Scientist: The target is a Xaa-Pro dipeptidyl-peptidase-like domain-containing protein from Mucorales.

Target sequence: MPTKRVQLESRQDQIKIEIKITDNGSYSADLTGVIIAHPYGPLGGNMQNNVVVALHKFFANRGYVTVRLNFRGCGRSEGKTSWTGMSEREDYQTVVDYLTEQYPKLSRLILCGYSYGSMIASTIRPASVSCSYLLISYPLSVMWLLATMKYSYFRAEAKKLLQDQEDCLLLFGSKDQFTGVNSYQKWFKTITSEQVDQVMIEGADHFWFHNEERLITEVDRWLERHIHSSK

Starting minibinder: YTFSELKALLKEAYKKFLKAGKKWVKRMHEWYAAIKNGESKEVIAKAKAAADKAHVVMKKAAKHYKEIFEELQEVYNSQ

Modelled complex:
């Protein structure tokens, strides 16, 4: 059975954070881990989300150690959703620490998030491993609500990420109901790093229903250009 | 409800959530401004009560959205 449930203790406050991890047990000398975060819990987000599950299966089938988490207050994770996003950063970091402790051969992390999860993932900076970022449907136009009173922090961290030459895929649908295409396009004009790929999938919306394969195809192309081809 | 009808209901629930969220954030800023500006205890208490009331409205809107979204997910997964 390749996928198992594990409960982790948050380093912030020791609440239990549920993860699901797939580890096929076959490693090269260059092990890659993937962490996938779900959309906003108060609006129905959890680790069973269609995008999150599709990404998990895709990465696991490529032989990556692949993890998805439930943020606090979601699924079997304890606690309550914060209204700032700061505690959810600690939930994500708890998973980073778990992977780096459990897998000494881990040399890379792909830090992935969908919607709210991408806002959180964009702030994570592992110290001991190289990382790449996969940010799907980044919630540009609603962050002021999702990260109430901490909006400027999350925007500043995303700006740093997108200017500091980190490998990153920004992926969104042209029909996104939360962030209009014009807002994404204005944002993209401010990005100067050649390490940031910006992909719009025409006709896809924020939910990706019936478009999961198109999303996965673009992720696969990005991996071949930026992660696999460098070997 | 059909998948298409649930998507339409979800869109309307999102609009209500966003509207309630805008009001809550505005009331939160007014409450913090009242504290920072040294307003009277009565003004600060009224601002806090308004923020708390708006928060309850927003949380109810979020729960309504969530219920529709969960039904939409169930219909999608059954196809």
């Amino acid at each position: 059975m390749p996928t198992k449930r594990v409960q982790l203790e948050s380093r912030q406050d020791q609440i239990k954070i549920e993860i699901k991890i797939t580890d096929n047990g076959s490693y090269s000398a260059d092990l890659t881990g993937v962490i996938i975060a779900h959309p906003y819990g108060p609006l129905g987000g959890n680790m069973q989300n269609n995008v999150v599950v599709a990404l998990h299966k895709f990465f696991a089938n490529r032989g990556y150690v692949t993890v998805r988490l439930n943020f606090r207050g979601c699924g079997r994770s304890e606690g309550k959703t914060s209204w700032t996003g700061m505690s959810e950063r600690e939930d994500y970091q708890t998973v980073v620490d778990y992977l780096t402790e459990q897998y000494p051969k881990l040399s890379r992390l792909i830090l992935c998030g969908y919607s709210y999860g991408s806002m959180i993932a964009s702030t994570i900076r592992p110290a001991s491993v190289s990382c790449s970022y996969l940010l799907i449907s980044y919630p540009l136009s609603v962050m002021w609500l999702l990260a109430t009173m901490k909006y400027s922090y999350f925007r500043a961290e995303a700006k740093k990420l997108l200017q500091d030459q980190e490998d990153c895929l920004l992926l969104f649908g042209s029909k996104d109901q939360f962030t209009g295409v014009n807002s994404y396009q204005k944002w993209f004009k401010t990005i100067t790093s050649e390490q940031v790929d910006q992909v719009m999938i025409e006709g896809a919306d924020h939910f990706w229903f019936h478009n999961e394969e198109r999303l996965i195809t673009e992720v696969d192309r990005w991996l071949e250009r930026h992660i696999h081809s460098s070997k | 409800y059909t998948f298409s009808e649930l998507k339409a209901l979800l869109k309307e629930a999102y609009k209500k959530f966003l509207k309630a969220g805008k009001k809550w954030v505005k009331r939160m800023h007014e409450w913090y401004a009242a504290i920072k500006n040294g307003e009277s205890k009565e003004v600060i208490a009224k601002a806090k009560a308004a923020a708390d009331k708006a928060h309850v409205v927003m949380k109810k809107a979020a729960k309504h959205y969530k219920e529709i979204f969960e039904e939409l997910q169930e219909v999608y997964n059954s196809q």

Colleague: None of these binders has been made or assayed, so every structure and binding effect is a prediction.

Scientist: The first candidate is Y32->H, in the binder's first helix, where tyrosine rests against the target's M149. How does it fare?

Colleague: It ranks far higher than the start and becomes the reference. Histidine still meets M149. A smaller, more polar ring may fit this spot better, though the contacts alone don't explain so large a gain.

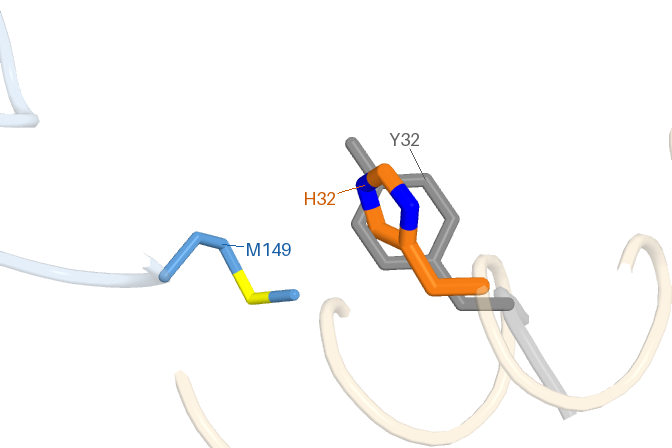
Y32->H beside the target's M149, with the old side chain in gray, the new one in orange and target residues in blue. Throughout, dashed lines are the polar contacts of just the one model drawn; only those that persist from model to model count as bonds in the text.

Scientist: What about V25->I? That valine, also in the first helix, lies against the target's W144 and L145.

Colleague: The replacement is computed to be strongly unfavorable, and we keep valine. No reliable bound arrangement emerges, so I can't describe new contacts. Possibly there is no room for an extra methylene group.

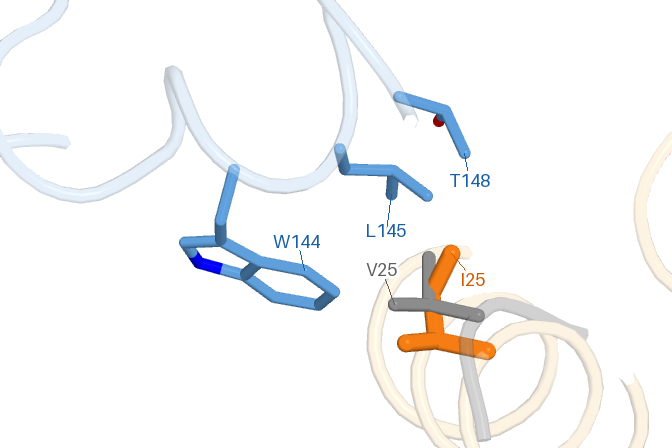
V25->I with the target's W144, L145 and T148.

Scientist: In the second helix, Y76 touches the target's F209, H210 and E212, hydrogen-bonding to E212 and the H210 backbone. What does Y76->T do?

Colleague: It ranks about level with the reference, which stays. Threonine makes no lasting target contact, and the binder sits differently. Those hydrogen bonds may be dispensable, but the changed pose clouds the comparison.

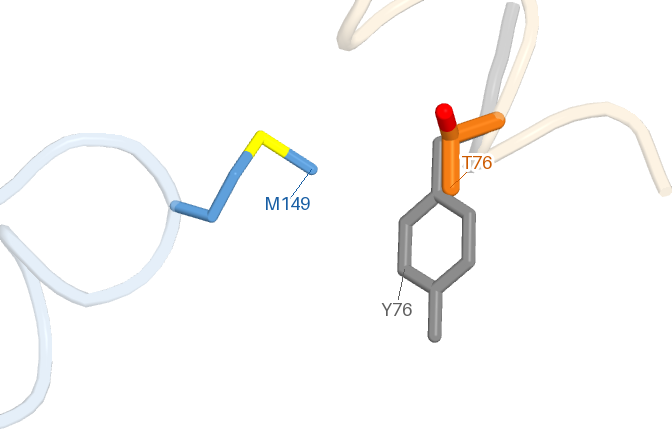
Y76->T, with the old binder overlaid on the new pose and the target's M149 shown.

Scientist: And H32->S, replacing the histidine against the target's M149?

Colleague: That underperforms badly in silico, so histidine remains. Serine only grazes M149. Taken with the tyrosine result, this suggests an intermediate size suits the position, with enough reach to cover the methionine.

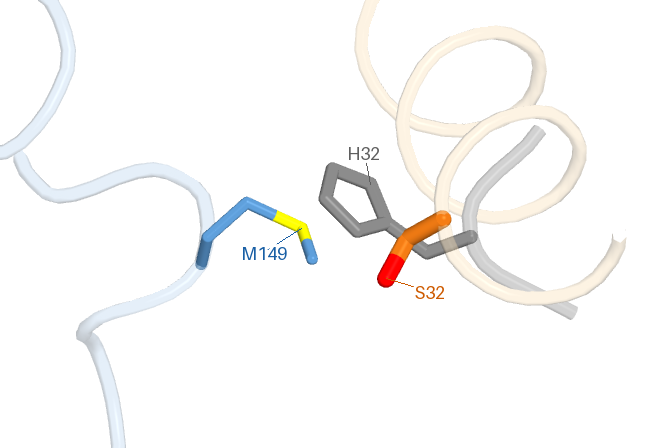
H32->S beside the target's M149.

Scientist: Next is Y14->F + M28->E + Y65->F. In the first helix, Y14 contacts the target's F178, and M28 its W83, T148 and M149. In the second, Y65 contacts its L43.

Colleague: This ranks much higher, and all three replacements enter the reference. The phenylalanines keep those partners, while E28 just brushes M149. The binder's H55, M58 and K59 pick up the target's W83, and its L18 leaves W144. Shedding hydroxyls may suit the greasy surface around L43 and F178, but no replacement can be credited individually.

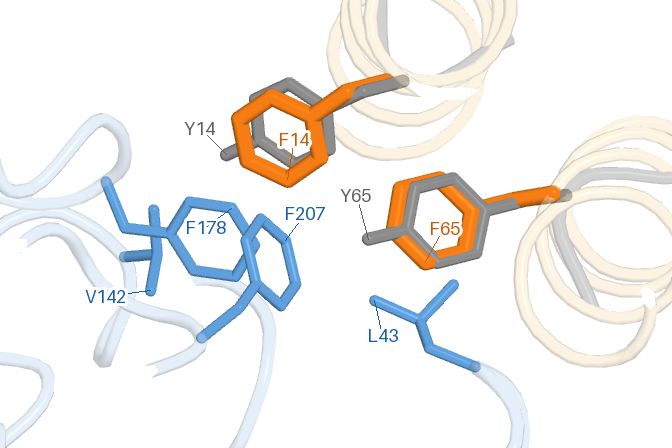
Y65->F and Y14->F with the target's L43, V142, F178 and F207.

Scientist: How about F14->L + H29->G + A62->M? F14 sits on the target's F178, H29 on its M149, and A62, in the second helix, on its P42.

Colleague: The set ranks lower and is dropped. L14 touches the target's Q177 and F178, G29 loses contact, and M62 spreads over P42, L43 and W83. The binder's K66 gains P42, but its W24, V25 and H32 lose W83, L145 and M149, respectively. Helix-weakening glycine or bulkier methionine could be unsettling the first helix's fit.

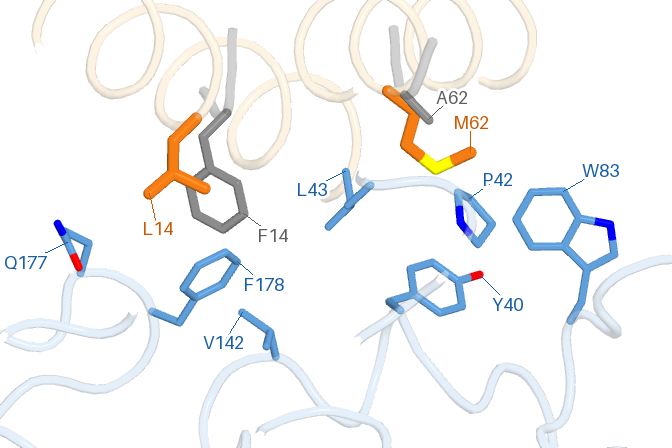
A62->M and F14->L with the target's P42, L43, W83, Q177 and F178.

Scientist: L72, in the second helix, leans on the target's F209. What happens with L72->F?

Colleague: It ranks far lower, with no dependable pose, and leucine stays. Pairing aromatic rings can be productive, but a rigid ring may simply not fit where leucine does.

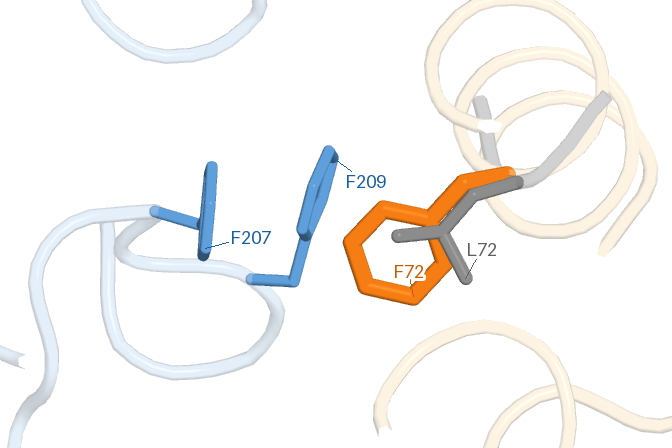
L72->F with the target's F207 and F209.

Scientist: Then W24->Y, where the first helix's tryptophan spans the target's W83, L145 and T148?

Colleague: Here it is computed to be very unfavorable, so we retain tryptophan. Tyrosine scarcely reaches T148. The binder's V25 also loses the target's L145, though L18 regains W144. In this background, the smaller ring seems unable to bridge the patch.

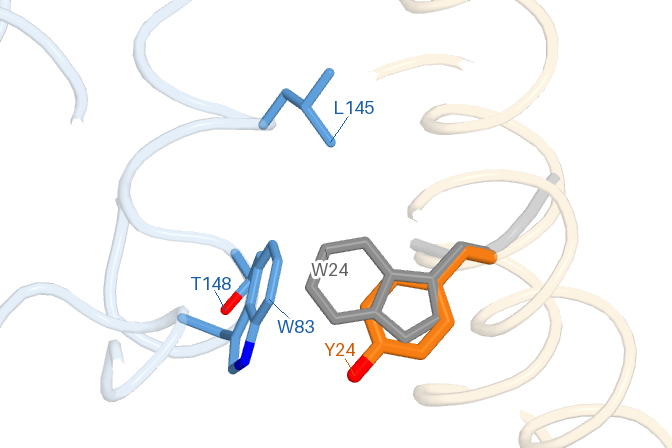
W24->Y with the target's W83, L145 and T148.

Scientist: Consider H29->K + A54->K + F69->Y. H29 touches the target's M149. In the second helix, A54 has no regular partner, and F69 lies against the target's G44, F207 and F209.

Colleague: This outperforms the reference in silico and takes its place. K29 keeps M149, and K54 stays off the target. Y69 preserves the ring's contacts and adds a hydrogen bond to the target's N49. That bond is a plausible contributor, although the three replacements aren't separated.

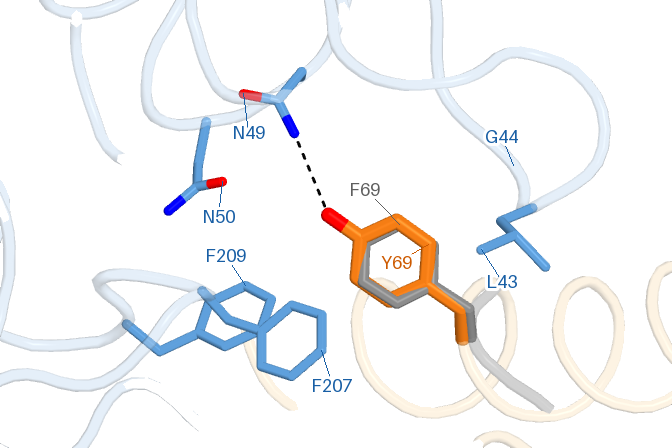
F69->Y with the target's G44, N49, F207 and F209.

Scientist: Early in the first helix, K7 forms a salt bridge with the target's D205. What about K7->P?

Colleague: It ranks much lower and isn't kept. Proline makes no stable target contact. The binder's F65 gains the target's F178, while V25 loses L145. Proline both removes the charge and tends to disrupt helices, and either could be costly.

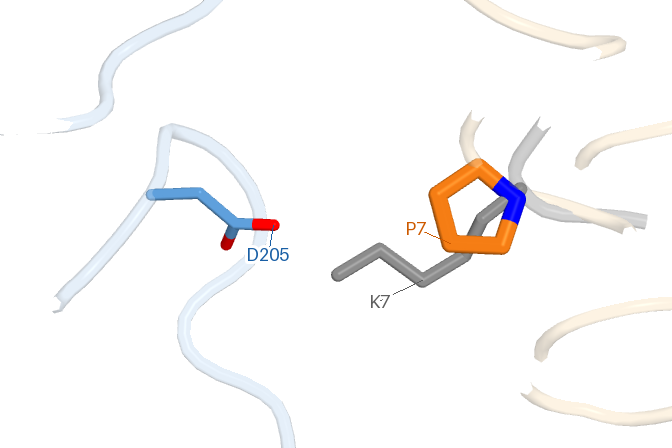
K7->P beside the target's D205.

Scientist: Now K29->Y + H55->L + Y69->W. K29 meets the target's M149, H55 in the second helix meets its W83, and Y69 touches G44, F207 and F209 while bonding to N49.

Colleague: The candidate underperforms by a wide margin, leaving the reference intact. Y29 and L55 keep the same partners. W69 holds the packing contacts but trades the N49 hydrogen bond for one to the target's G44 backbone. That trade or the added bulk might hurt, but such similar contacts don't identify a cause.

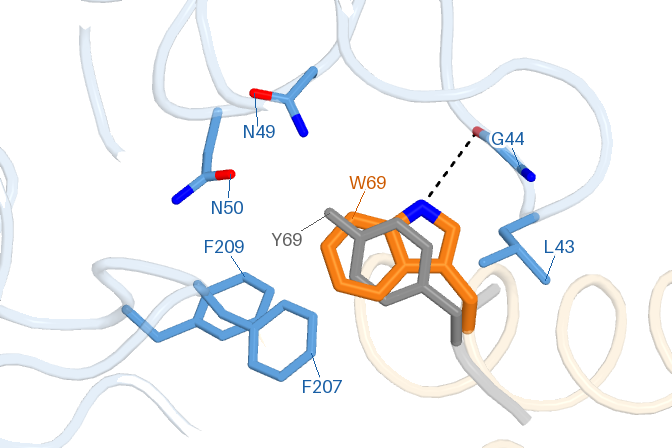
Y69->W with the target's G44, N49, F207 and F209.

Scientist: What of F14->M + F17->E + V25->D, all in the first helix? F14 contacts the target's L43 and F178, F17 its L43 and L145, and V25 its W144 and L145.

Colleague: Together they are computed to be unfavorable, and none carries forward. M14 touches the target's Q177 and F178, E17 keeps only L43, and D25 only W144. The binder's K7 loses its salt bridge, K29 loses M149 and A62 loses P42. Its L18 gains F178, K66 gains P42, and Q73 hydrogen-bonds to the N50 backbone. Carboxylates probably suit the hydrophobic surface around L145 poorly.

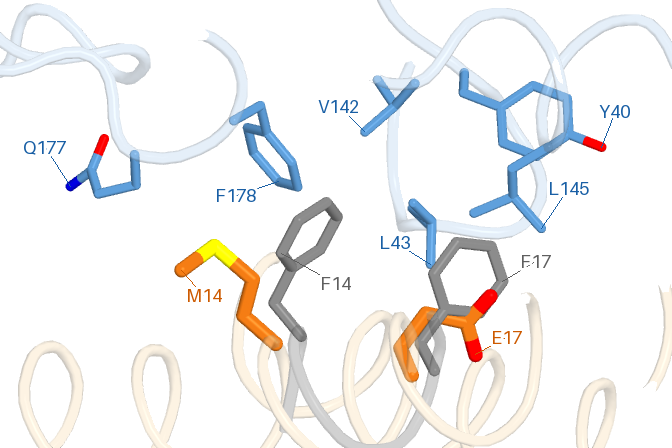
F14->M and F17->E with the target's L43, L145, Q177 and F178.

Scientist: In the second helix, take F65->V + K66->M + Y69->M. F65 touches the target's L43 and F207, and K66 its L43 and G44. Y69 has G44, F207, F209 and the N49 bond.

Colleague: That ranks far below the reference and is set aside. M66 keeps lysine's partners, but V65 holds only L43 and M69 only F207. Losing both rings and the hydrogen bond likely leaves these target loops poorly covered.

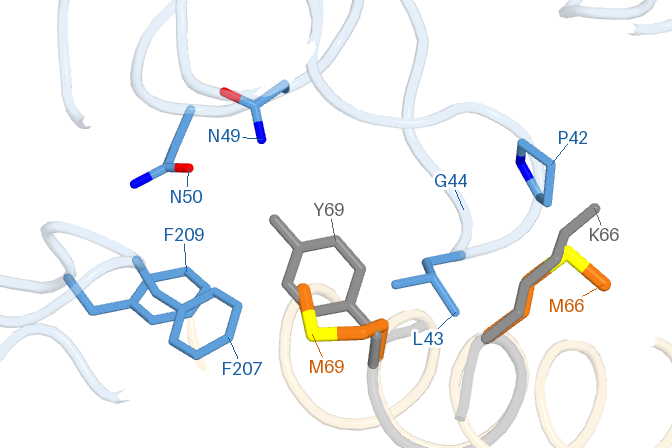
Y69->M and K66->M with the target's L43, G44, N49, F207 and F209.

Scientist: And K7->R, at the salt bridge to the target's D205?

Colleague: The ranking is essentially unchanged, so lysine stays. Arginine forms the same bridge, suggesting that either long, positive side chain serves.

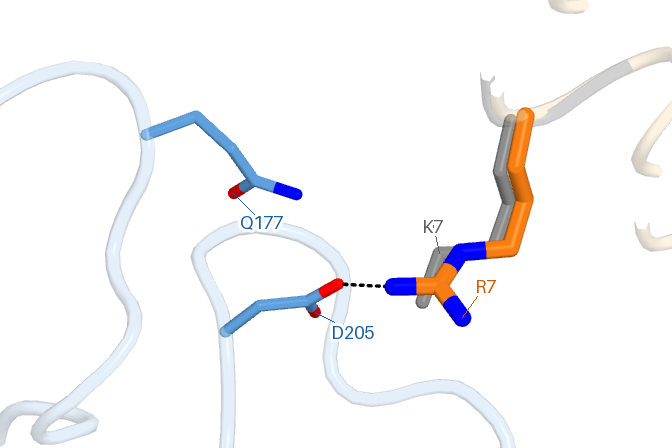
K7->R with the target's Q177 and D205.

Scientist: How does A8->E + F14->L + W24->Y do? In the first helix, A8 has no consistent target contact, F14 touches the target's L43 and F178, and W24 its W83, L145 and T148.

Colleague: It roughly ties in silico, and the reference holds. E8 stays clear of the target, L14 keeps only F178, and Y24 again skims T148. The binder's E28 gains a hydrogen bond to T148, while K29 loses M149. Since W24->Y alone ranks far lower in the earlier background, its cost seems to depend on context. The new bond might compensate, but that is uncertain.

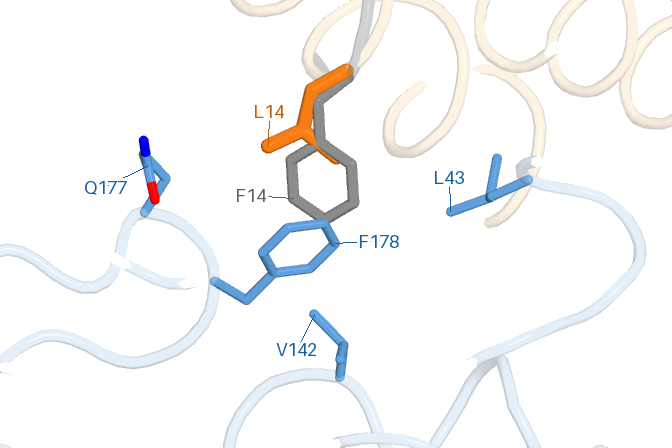
F14->L with the target's L43, V142, Q177 and F178.

Scientist: What about F3->M + K59->D + F65->I? F3, near the start of the first helix, contacts the target's F209 and H210. K59 lies on its W83, and F65 on its L43 and F207.

Colleague: This underperforms heavily in silico and is discarded. M3 retains only F209, I65 only L43, and D59 loses contact. The binder's H55 gains a hydrogen bond to the target's W83, but V25 loses L145, A62 loses P42 and Y69 loses F209. Thinner packing across several patches is a likely explanation.

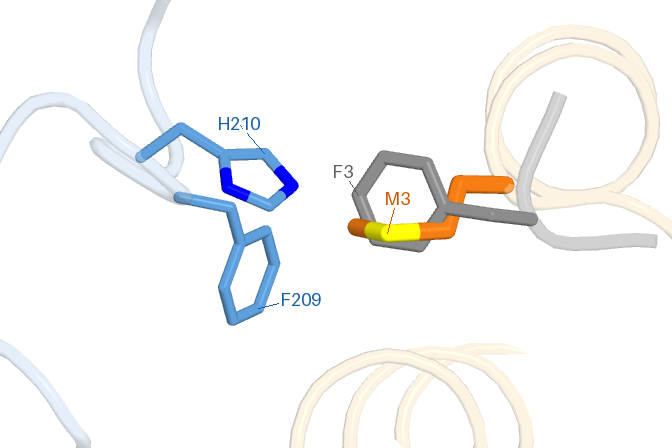
F3->M with the target's F209 and H210.

Scientist: Which design comes out best overall?

Colleague: The one carrying Y14->F + M28->E + H29->K + Y32->H + A54->K + Y65->F + F69->Y. It ranks far above the start, with a confidently predicted interface.

Its sequence is: YTFSELKALLKEAFKKFLKAGKKWVKREKEWHAAIKNGESKEVIAKAKAAADKKHVVMKKAAKHFKEIYEELQEVYNSQ

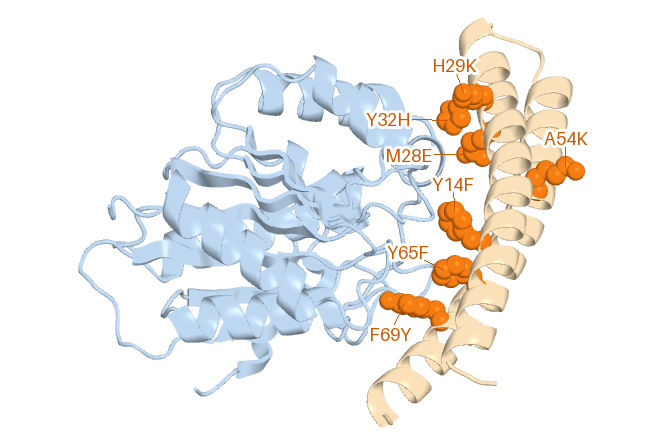
The final complex, with the target in pale blue, the binder in pale orange and side chains that differ from the start as orange spheres.

Scientist: So what does this target want from a binder?

Colleague: The predictions favor two helices covering a largely hydrophobic, loop-rich surface. The binder's F14, F17 and F65 gather around the target's L43 and F178, while F3, L10, Y69 and L72 cover its F207 and F209. Support for the aromatic rings here comes mostly from combined replacements, and leucine at 14 can be tolerated.

Around the target's W83, W144, L145 and M149, they favor tryptophan at binder position 24, with some dependence on context, compact valine at 25 and histidine at 32. The binder's H55, M58 and K59 add cover for W83. Favored polar links are lysine or arginine at 7 for the target's D205, and probably tyrosine at 69 for its N49. The binder's Y76 bonds look less essential.

The predictions argue against extra bulk at binder positions 25 and 72, serine at 32 and proline at 7. More tentatively, they disfavor acidic side chains facing the target's L145 or at binder position 59, and giving up the rings at 65 and 69.